Nanobody edits against a YCII-related domain-containing protein

A cysteine set in a helix, with a histidine beside it, is the most distinctive residue of the site examined here on a bacterial YCII-related domain-containing protein. The binder is a nanobody (VHH), numbered sequentially along its chain. All structures and outcomes come from computational prediction, not measurement, and real binding may differ.

Target sequence: MKYLLLVYHNEEAFAKMSEAVRSDMLAESIRLCHELHATGQYVHASPLQPTSTATCVHVRHGTRSITDGPFIETREQLAGYFLIDARDLDDAIAVAGRIPGARIGTVEIRPVRTVPALPNE

Starting nanobody: EVQLLESGGGLVQPGGSLRLSCAASGRSIIPYDLAWFRQAPGKERELVSEISPLFSIKYADSVKGRFTISRDNSKNTLYLQMNSLKPEDTAVYYCNARLWLGGDRYDYWGQGTLVTVSS

Co-folded model of the target and the binder:
């Protein structure tokens, strides 16, 4: 079953960490991706650019509105994701606990809904 | 910081081969985009080849099919196998490591190793 692991951390606090700490965390995440790939659990993963690069679009009464930046203020911001194929939620929790972002923030785990009408992957 | 040290340069005849190495220290190369650049006398530094953390590779058109870039993360080392060398490949070859962290860019260079293809 596919699970989306949403990695959140405080963006400002992360930016204040040393290059050494941040690069080690990224290296750890990359090793995890390769391990998941070797066991058939990896679908996709990526870090995201900072929230300053975000663009928000919403439509009200047929009128499109576009704003720069994140749509809300939060204590932790979405910083990346993993899409995995796990046996069950317990397996997904075990994977989430191996994500370095879990130590400095939060990993939210969401089961992915199967919709047969979507394009074939 | 990442410290990069190139080796393997030297004098070779046209058609010959060399293997360049770039040993990294201070930090793991795993998250870095790694590259070889070269600079011939009187010219600007130009990209030769690059290899991403996920092993995606690019080559300059002038070296495609002759040069092979590789990385060994366990040895913290970047390589360039140079075959069918031509006089126009004569240059100082530089190792480069580049990293993007949340919008910040970190760029590290070695001191270079000279490759001379005679004639």
């Amino acid at each position: 079953m596919k699970y989306l692991l949403l990695v959140y951390h405080n963006e400002e606090a992360f930016a204040k960490m040393s290059e050494a700490v941040r690069s080690d965390m990224l290296a750890e995440s990359i090793r995890l991706c390769h391990e998941l790939h070797a066991t058939g659990q990896y679908v996709h993963a990526s870090p995201l650019q900072p929230t300053s690069t975000a663009t928000c679009v919403h439509v009200r009464h047929g009128t499109r509105s576009i704003t720069d930046g994140p749509f809300i203020e939060t204590r932790e911001q979405l910083a990346g994701y993993f899409l995995i194929d796990a046996r069950d939620l317990d397996d997904a929790i075990a994977v989430a606990g191996r994500i370095p972002g879990a130590r400095i923030g939060t990993v939210e785990i969401r089961p992915v809904r199967t919709v047969p009408a979507l394009p074939n992957e | 910081e990442v410290q990069l040290l190139e080796s393997g340069g030297g004098l070779v005849q046209p058609g010959g081969s060399l293997r360049l190495s770039c040993a990294a220290s201070g930090r793991s190369i795993i998250p870095y985009d790694l590259a070889w650049f070269r600079q011939a006398p009187g010219k600007e530094r130009e990209l030769v080849s690059e290899i991403s953390p996920l092993f995606s590779i690019k080559y300059a058109d002038s070296v495609k099919g002759r040069f092979t870039i590789s990385r060994d993360n366990s040895k913290n080392t970047l390589y360039l196998q140079m075959n069918s060398l031509k006089p126009e490949d004569t240059a100082v070859y530089y190792c480069n490591a580049r990293l993007w962290l949340g919008g910040d860019r970190y760029d590290y260079w070695g001191q270079g190793t000279l490759v001379t293809v005679s004639s």

Each step edits the running best and is compared with it. Edits are carried forward only where stated.

Step 1 makes P31I/L101F, in CDR1 and CDR3. The starting design has no reliable placement on the target, so neither old residue has known contacts. Carrying P31I/L101F, the binder is predicted to bind far better and becomes the running best. Its Ile31 rests against target Ser23, Leu26, Ala27 and Ile30, while its Phe101 meets target Glu19, Arg22 and Ser23. The larger nonpolar side chains plausibly anchor both loops on one helix, though their contributions cannot be separated.

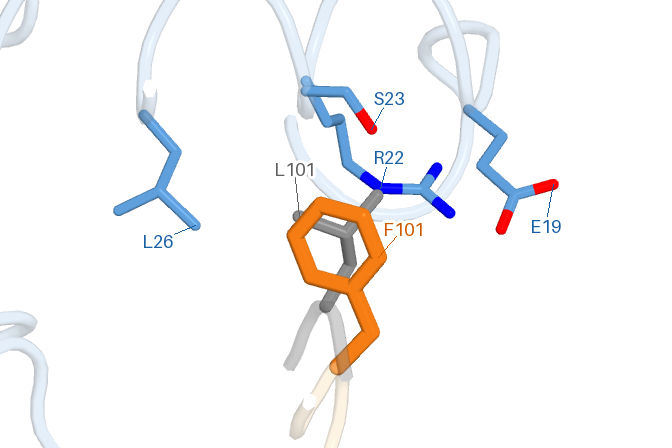
L101F beside target Glu19, Arg22, Ser23 and Leu26, with the old side chain gray, the new one orange and target residues blue. These views use one predicted model apiece and draw its polar contacts as dashes; the text goes by what most predictions agree on, which may be fewer bonds.

Step 2 makes I31V/P53R/G102F. Binder Ile31 lies along target Ser23, Leu26, Ala27 and Ile30, Pro53 in CDR2 touches target Ile30 and forms a backbone hydrogen bond to His34, and Gly102 in CDR3 grazes target Pro50. In this run, I31V/P53R/G102F appears to compromise predicted binding severely. The binder loses its defined placement. Trimming one nonpolar contact and putting a charge at another may both be costly, but no edit is isolated.

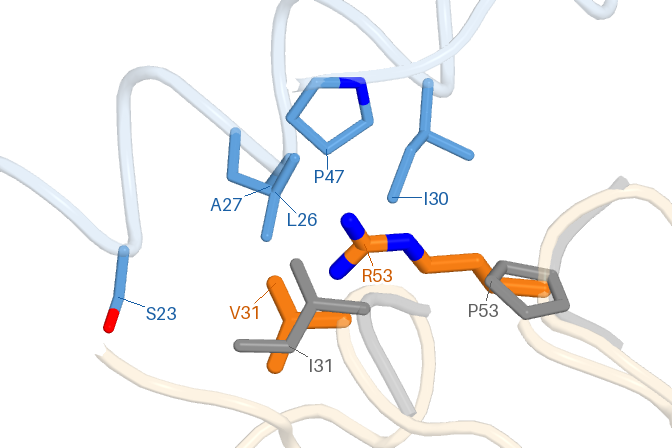
I31V and P53R laid onto the earlier design's pose, near target Ser23, Leu26, Ala27, Ile30 and Pro47.

Step 3 makes I31F/F55W, enlarging the binder's helix contact at Ile31 and its CDR2 residue Phe55, which lies against target His34, His37 and Tyr42. Given I31F/F55W, the binder is expected to bind the target far worse. No dependable arrangement of the complex remains. Either larger side chain could crowd the interface.

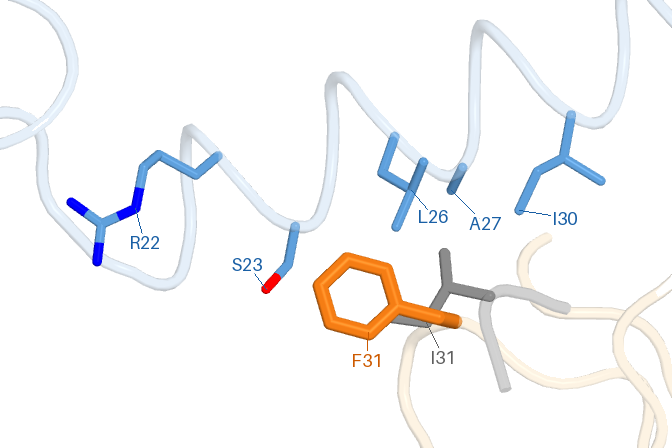
I31F with target Arg22, Ser23, Leu26, Ala27 and Ile30.

Step 4 makes L54F at the CDR2 leucine that touches target Cys33. Variant L54F behaves in the model as a badly compromised binder, with no trustworthy placement. The space beside the cysteine seems to suit a branched aliphatic side chain better than a broad, rigid ring.

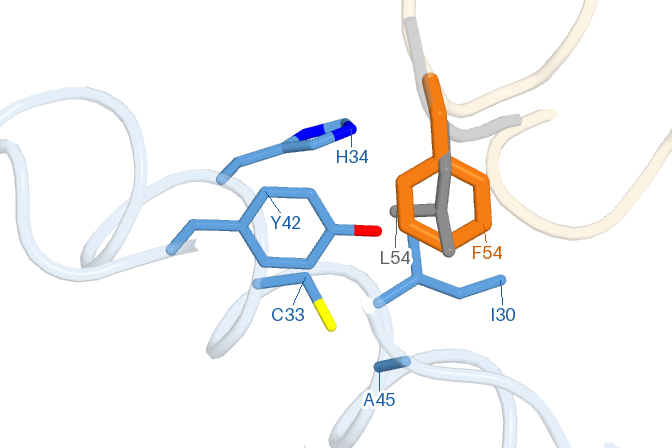
L54F with target Ile30, Cys33, His34, Tyr42 and Ala45.

Step 5 makes I31F alone, replacing the isoleucine set against target Ser23, Leu26, Ala27 and Ile30. Per the model, I31F probably impairs recognition of the target severely. The binder's position again becomes uncertain, perhaps because the ring cannot fit as snugly against the helix. This edit suffices to explain step 3, leaving the effect of F55W unknown.

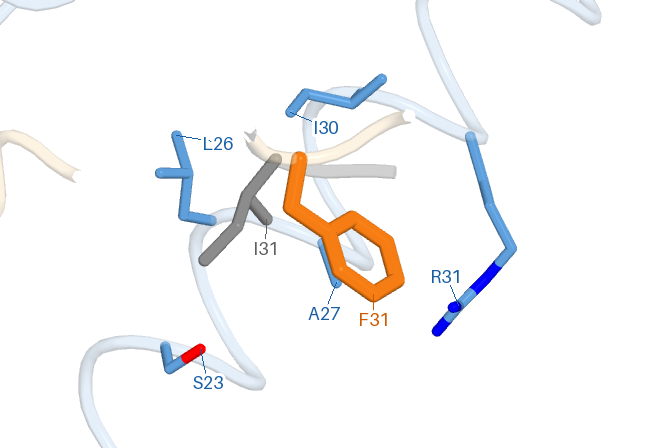
I31F with target Ser23, Leu26, Ala27, Ile30 and Arg31.

Step 6 makes I30M/L54Y/F101W. Binder Ile30 in CDR1 contacts target Ala27, Ile30 and Arg31, Leu54 contacts target Cys33, and Phe101 contacts target Glu19, Arg22 and Ser23. Carrying I30M/L54Y/F101W, the binder is predicted to bind far worse than the running best. It has no settled orientation. The ring at 54 is a reasonable suspect given L54F, although the other edits may contribute.

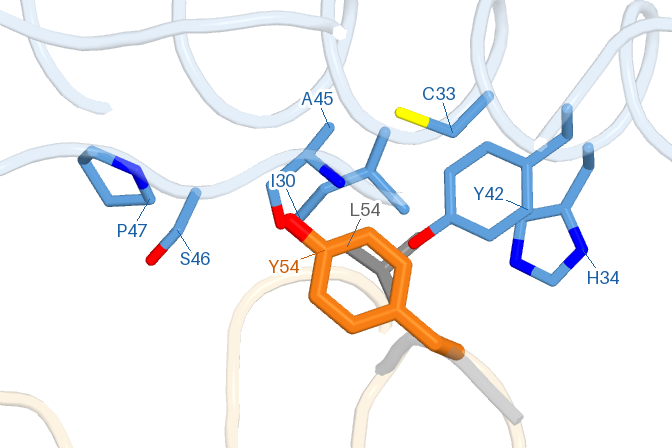
L54Y laid onto the earlier design's pose, near target Ile30, Cys33, His34, Tyr42 and Ala45 to Pro47.

Step 7 makes G103R in CDR3, where the glycine backbone forms a hydrogen bond to target Gln49. In this run, G103R appears neutral for predicted binding. Arg103 only brushes Gln49, the backbone bond passes to binder Gly102, and Phe101 loses contact with target Glu19. The loop seems to absorb the arginine by shifting, with no net gain.

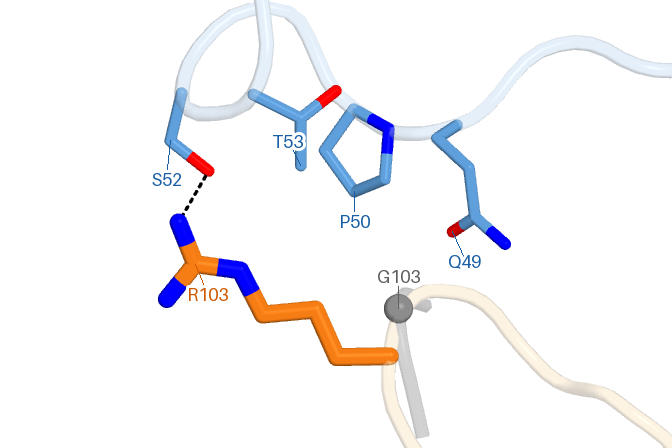
G103R with target Gln49, Pro50, Ser52 and Thr53.

Step 8 makes P53Y/L54N/G102L. Binder Pro53 touches target Ile30 and bonds through its backbone to His34, Leu54 meets target Cys33, and Gly102 lightly touches target Pro50. With P53Y/L54N/G102L, the binder is expected to bind far worse. The model cannot place it with confidence. Losing proline's rigidity while making its neighbor polar could disrupt CDR2, but the individual effects are unresolved.

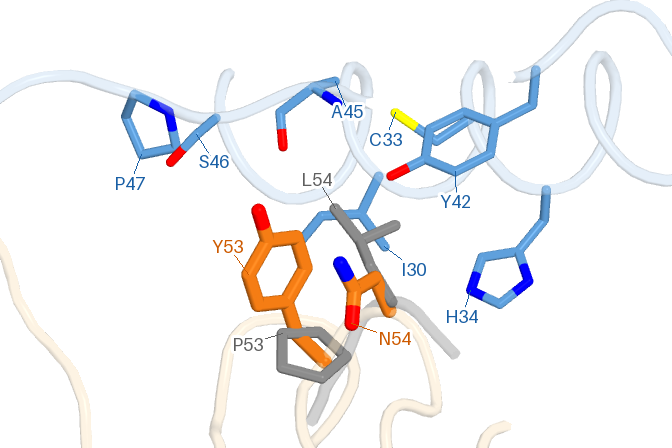
L54N and P53Y laid onto the earlier design's pose, near target Ile30, Cys33, His34, Tyr42 and Ala45 to Pro47.

Step 9 makes G103L, again at the glycine whose backbone bonds to target Gln49. Variant G103L is modelled as a binder roughly equivalent to the running best. Leu103 reaches target Thr53, and binder Gly102 once more takes over the hydrogen bond. Tolerance of both arginine and leucine suggests that this position has room to spare in the present loop conformation.

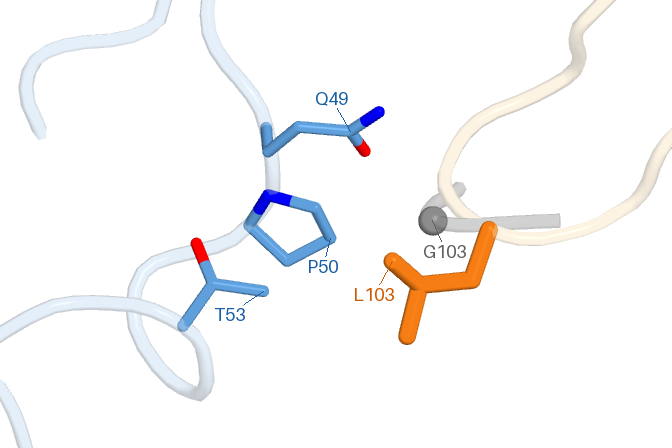
G103L with target Gln49, Pro50 and Thr53.

Step 10 makes F55T, replacing the binder ring that lies against target His34, His37 and Tyr42. Per the model, F55T probably impairs recognition severely. No reliable complex emerges. A short, polar threonine presumably cannot cover these aromatic side chains as phenylalanine does.

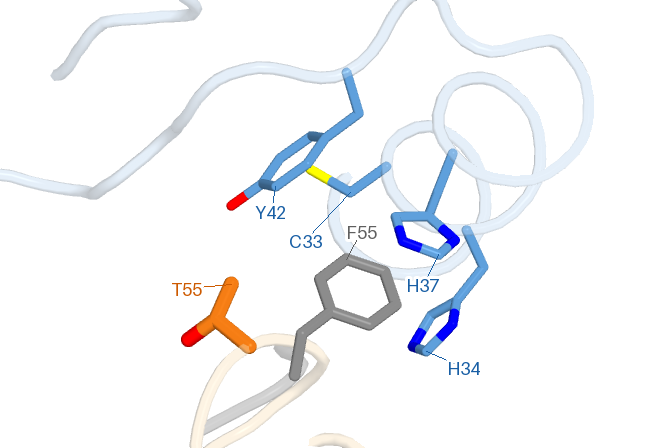
F55T laid onto the earlier design's pose, near target Cys33, His34, His37 and Tyr42.

Step 11 makes R27F/I30L/P53R. Binder Arg27 in CDR1 forms a hydrogen bond to target Ser23, binder Ile30 meets target Ala27, Ile30 and Arg31, and Pro53 contacts target Ile30 and His34. Carrying R27F/I30L/P53R, the binder is predicted to bind far worse, and its placement becomes uncertain. Phenylalanine cannot make arginine's side-chain hydrogen bonds, and P53R recurs from step 2, but neither can be singled out as the cause.

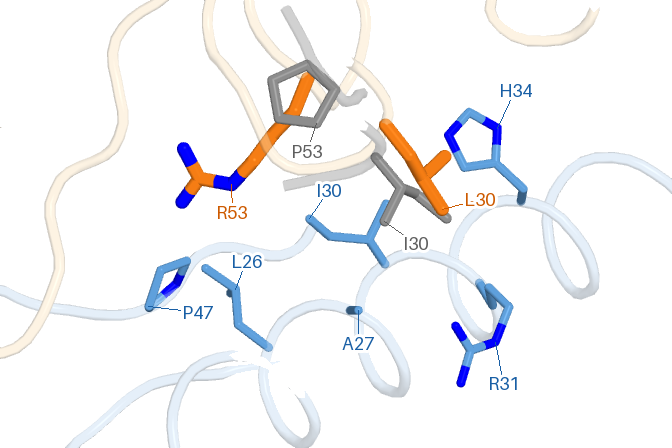
P53R and I30L with target Leu26, Ala27, Ile30, Arg31, His34 and Pro47.

Step 12 makes W100D in CDR3, where the tryptophan leans on target Gln49. In this run, W100D appears to boost predicted binding, and it joins the running best. Asp100 forms a hydrogen bond to Gln49, while Phe101 loses its contact with target Glu19. A small carboxylate that can accept a bond from the glutamine amide probably suits this polar spot better than a bulky indole.

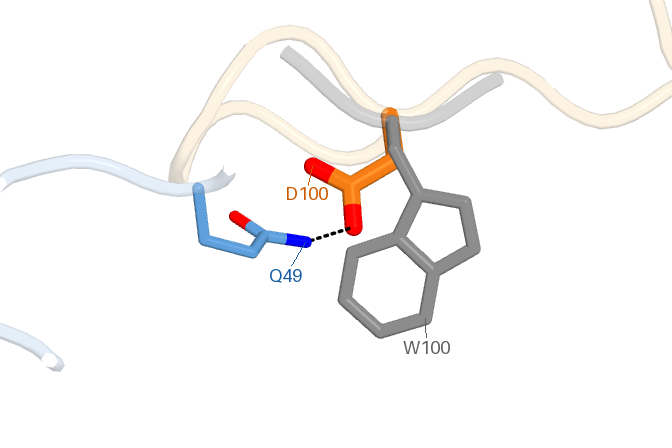
W100D with target Gln49.

Step 13 makes L54T at the binder's contact with target Cys33. Given L54T, the binder is expected to bind the target far worse. It no longer adopts a dependable position. Since the smaller, polar threonine and the larger phenylalanine are each unfavorable alone, the site seems to need both leucine's shape and its nonpolar character.

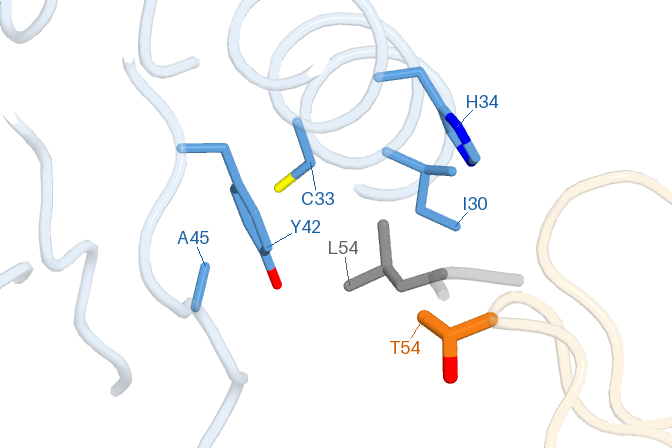
L54T with target Ile30, Cys33, His34, Tyr42 and Ala45.

Step 14 makes F55V, exchanging the ring against target His34, His37 and Tyr42 for a small nonpolar side chain. Variant F55V behaves in the model as a compromised binder. Val55 makes no consistent target contact, and Leu54 trades target Cys33 for His34. Binder Phe101 gains target Phe14 and binder Tyr108 gains a hydrogen bond to target Glu19, evidently without making up the loss. Together with F55T, this suggests that position 55 needs reach as well as hydrophobicity.

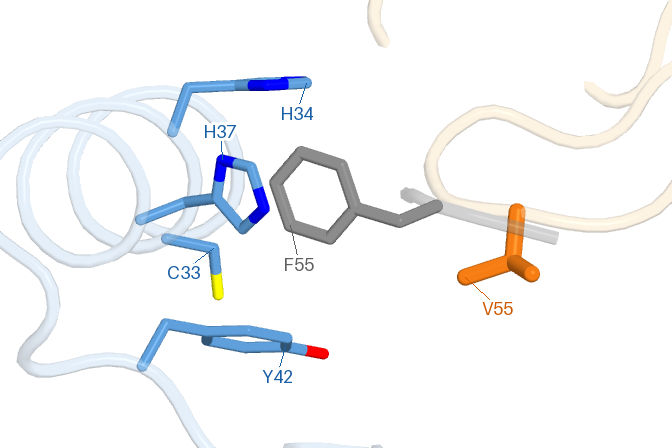
F55V with target Cys33, His34, His37 and Tyr42.

Step 15 makes I30L/G102Y/Y106Q. Binder Ile30 contacts target Ala27, Ile30 and Arg31, while in CDR3 Gly102 skims target Gln49 and Pro50 and Tyr106 grazes target Glu19. Per the model, I30L/G102Y/Y106Q probably enhances recognition, and all three edits are carried forward. Leu30 keeps the same partners, Tyr102 forms a hydrogen bond to target His9 and lies against Glu11, Phe14 and Pro50, and Gln106 bonds to Glu19. Binder Leu54 also gains target Ile30, and Phe101 exchanges target Ser23 for Phe14 and Pro47. Broader CDR3 coverage and new polar pairings may explain the gain, though no edit can be credited alone.

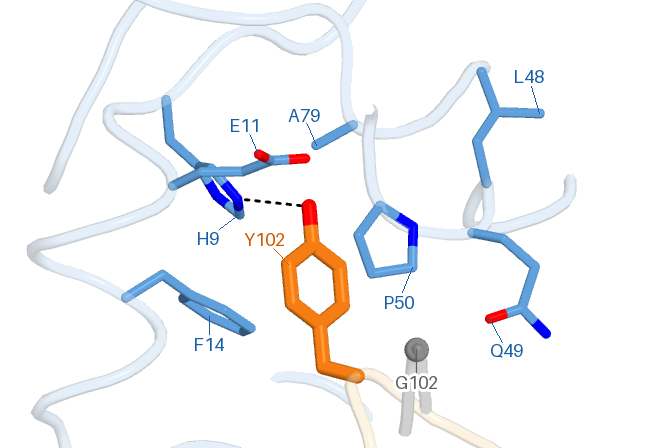
G102Y with target His9, Glu11, Phe14, Leu48, Gln49, Pro50 and Ala79.

Step 16 makes D107E at a CDR3 aspartate with no lasting target contact. Carrying D107E, the binder is predicted to bind much like the running best. Glu107 also stays clear of the target, so a longer side chain of the same charge presumably has little to alter.

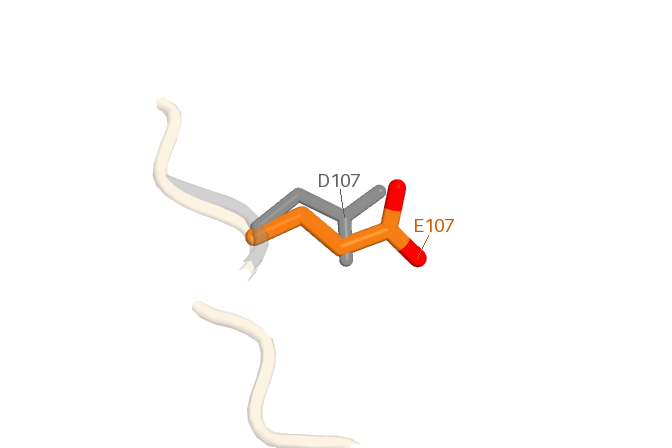
D107E, with no target residue close enough to be drawn.

Step 17 makes I31M/F55T/D104E. Binder Ile31 touches target Leu26, Ala27 and Ile30, Phe55 touches target His34, His37 and Tyr42, and Asp104 in CDR3 contacts target Glu19 and forms a salt bridge with Arg22. In this run, I31M/F55T/D104E appears to compromise predicted binding severely. The binder cannot be placed reliably. F55T had that effect alone, so little can be inferred about the other edits.

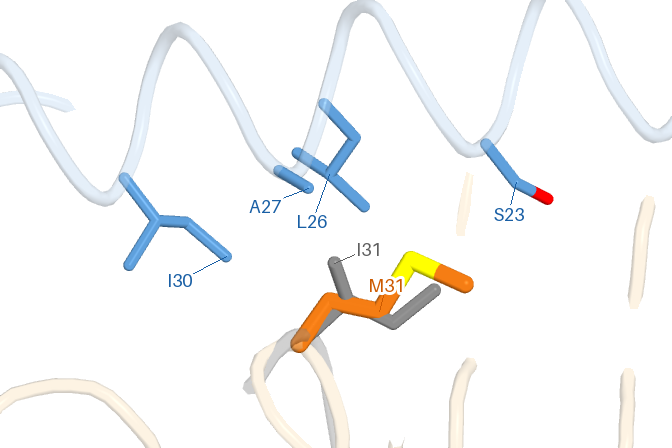
I31M with target Ser23, Leu26, Ala27 and Ile30.

Step 18 makes G103P at a glycine that now has no steady contact with the target. With G103P, the binder is expected to bind better, and it becomes the running best. Pro103 settles against target Ala15 and Arg22, while Tyr102 loses target Phe14 and Asp104 loses its direct contact with target Glu19. Proline may stiffen the loop in a useful conformation while adding a compact nonpolar surface.

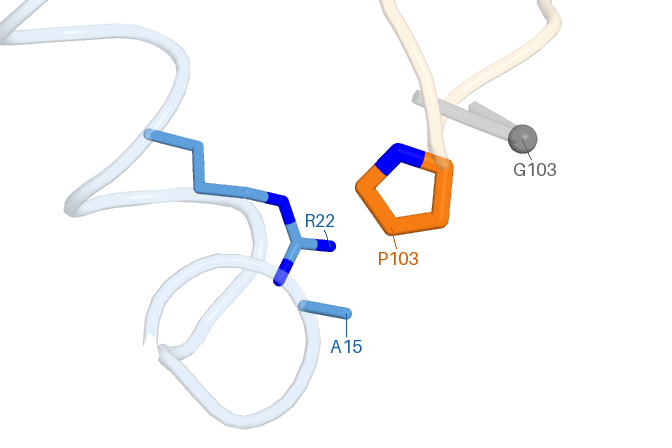
G103P with target Ala15 and Arg22.

Step 19 makes P103E, replacing the proline against target Ala15 and Arg22. Variant P103E is modelled as a weaker binder than the running best. Glu103 only brushes those residues and forms no salt bridge with the arginine. Binder Tyr102 regains target His9 and Phe14, and Asp104 again touches target Glu19, but Asp100 loses its hydrogen bond to target Gln49. This supports the idea that proline's constraint and close fit matter more here than a charge opposite to that of Arg22.

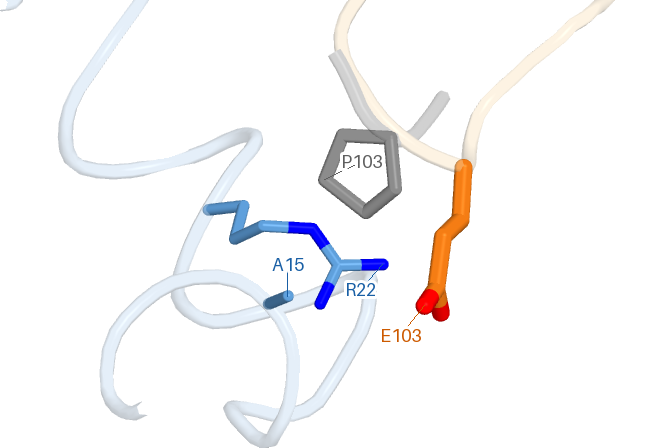
P103E with target Ala15 and Arg22.

The best design overall is that of step 18, carrying I30L/P31I/W100D/L101F/G102Y/G103P/Y106Q. It is predicted to bind far better than the start, with a confidently modelled interface.

Final nanobody: EVQLLESGGGLVQPGGSLRLSCAASGRSILIYDLAWFRQAPGKERELVSEISPLFSIKYADSVKGRFTISRDNSKNTLYLQMNSLKPEDTAVYYCNARLDFYPDRQDYWGQGTLVTVSS

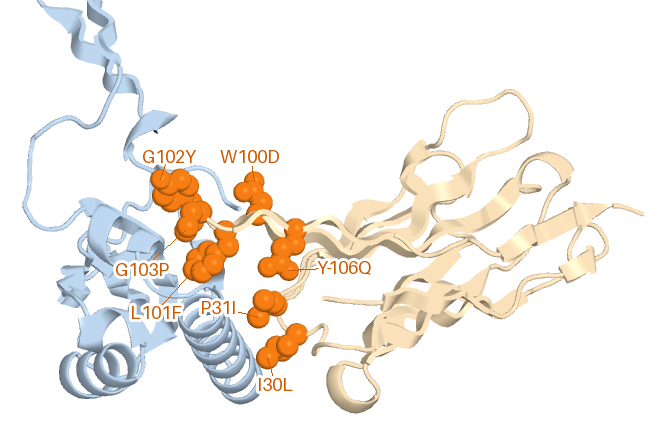
The whole final complex, with the target pale blue, the binder pale orange and side chains that differ from the start as orange spheres.

The predictions favor a closely fitted nonpolar surface along the target helix from Leu26 to His37. In the binder, Leu30 and Ile31 supply aliphatic contacts around target Ala27 and Ile30, Pro53 bonds through its backbone to target His34, Leu54 fits against target Ile30 and Cys33, and Phe55 covers target Cys33, His34, His37 and Tyr42. Single edits argue against phenylalanine at 31, phenylalanine or threonine at 54, and small side chains at 55. Replacing Pro53 is unfavorable in every combination tried, but is never tested alone.

In CDR3, the predictions favor a small hydrogen-bond acceptor at 100 for target Gln49, and proline over glycine or glutamate at 103 for target Ala15 and Arg22. Aromatic residues, supported only by combined edits, occupy 101, against target Phe14, Arg22, Leu26 and Pro47, and 102, against target Pro50. Polar pairings complete the modelled interface: binder Arg27 forms a salt bridge with target Glu19 and a hydrogen bond to Ser23, Gln106 bonds to Glu19, and Asp104 pairs with target Arg22, although it remains near the like charge of Glu19. Overall, the predictions favor preserving the fit of CDR1 and CDR2 against the helix and seeking further gains in the more tolerant CDR3.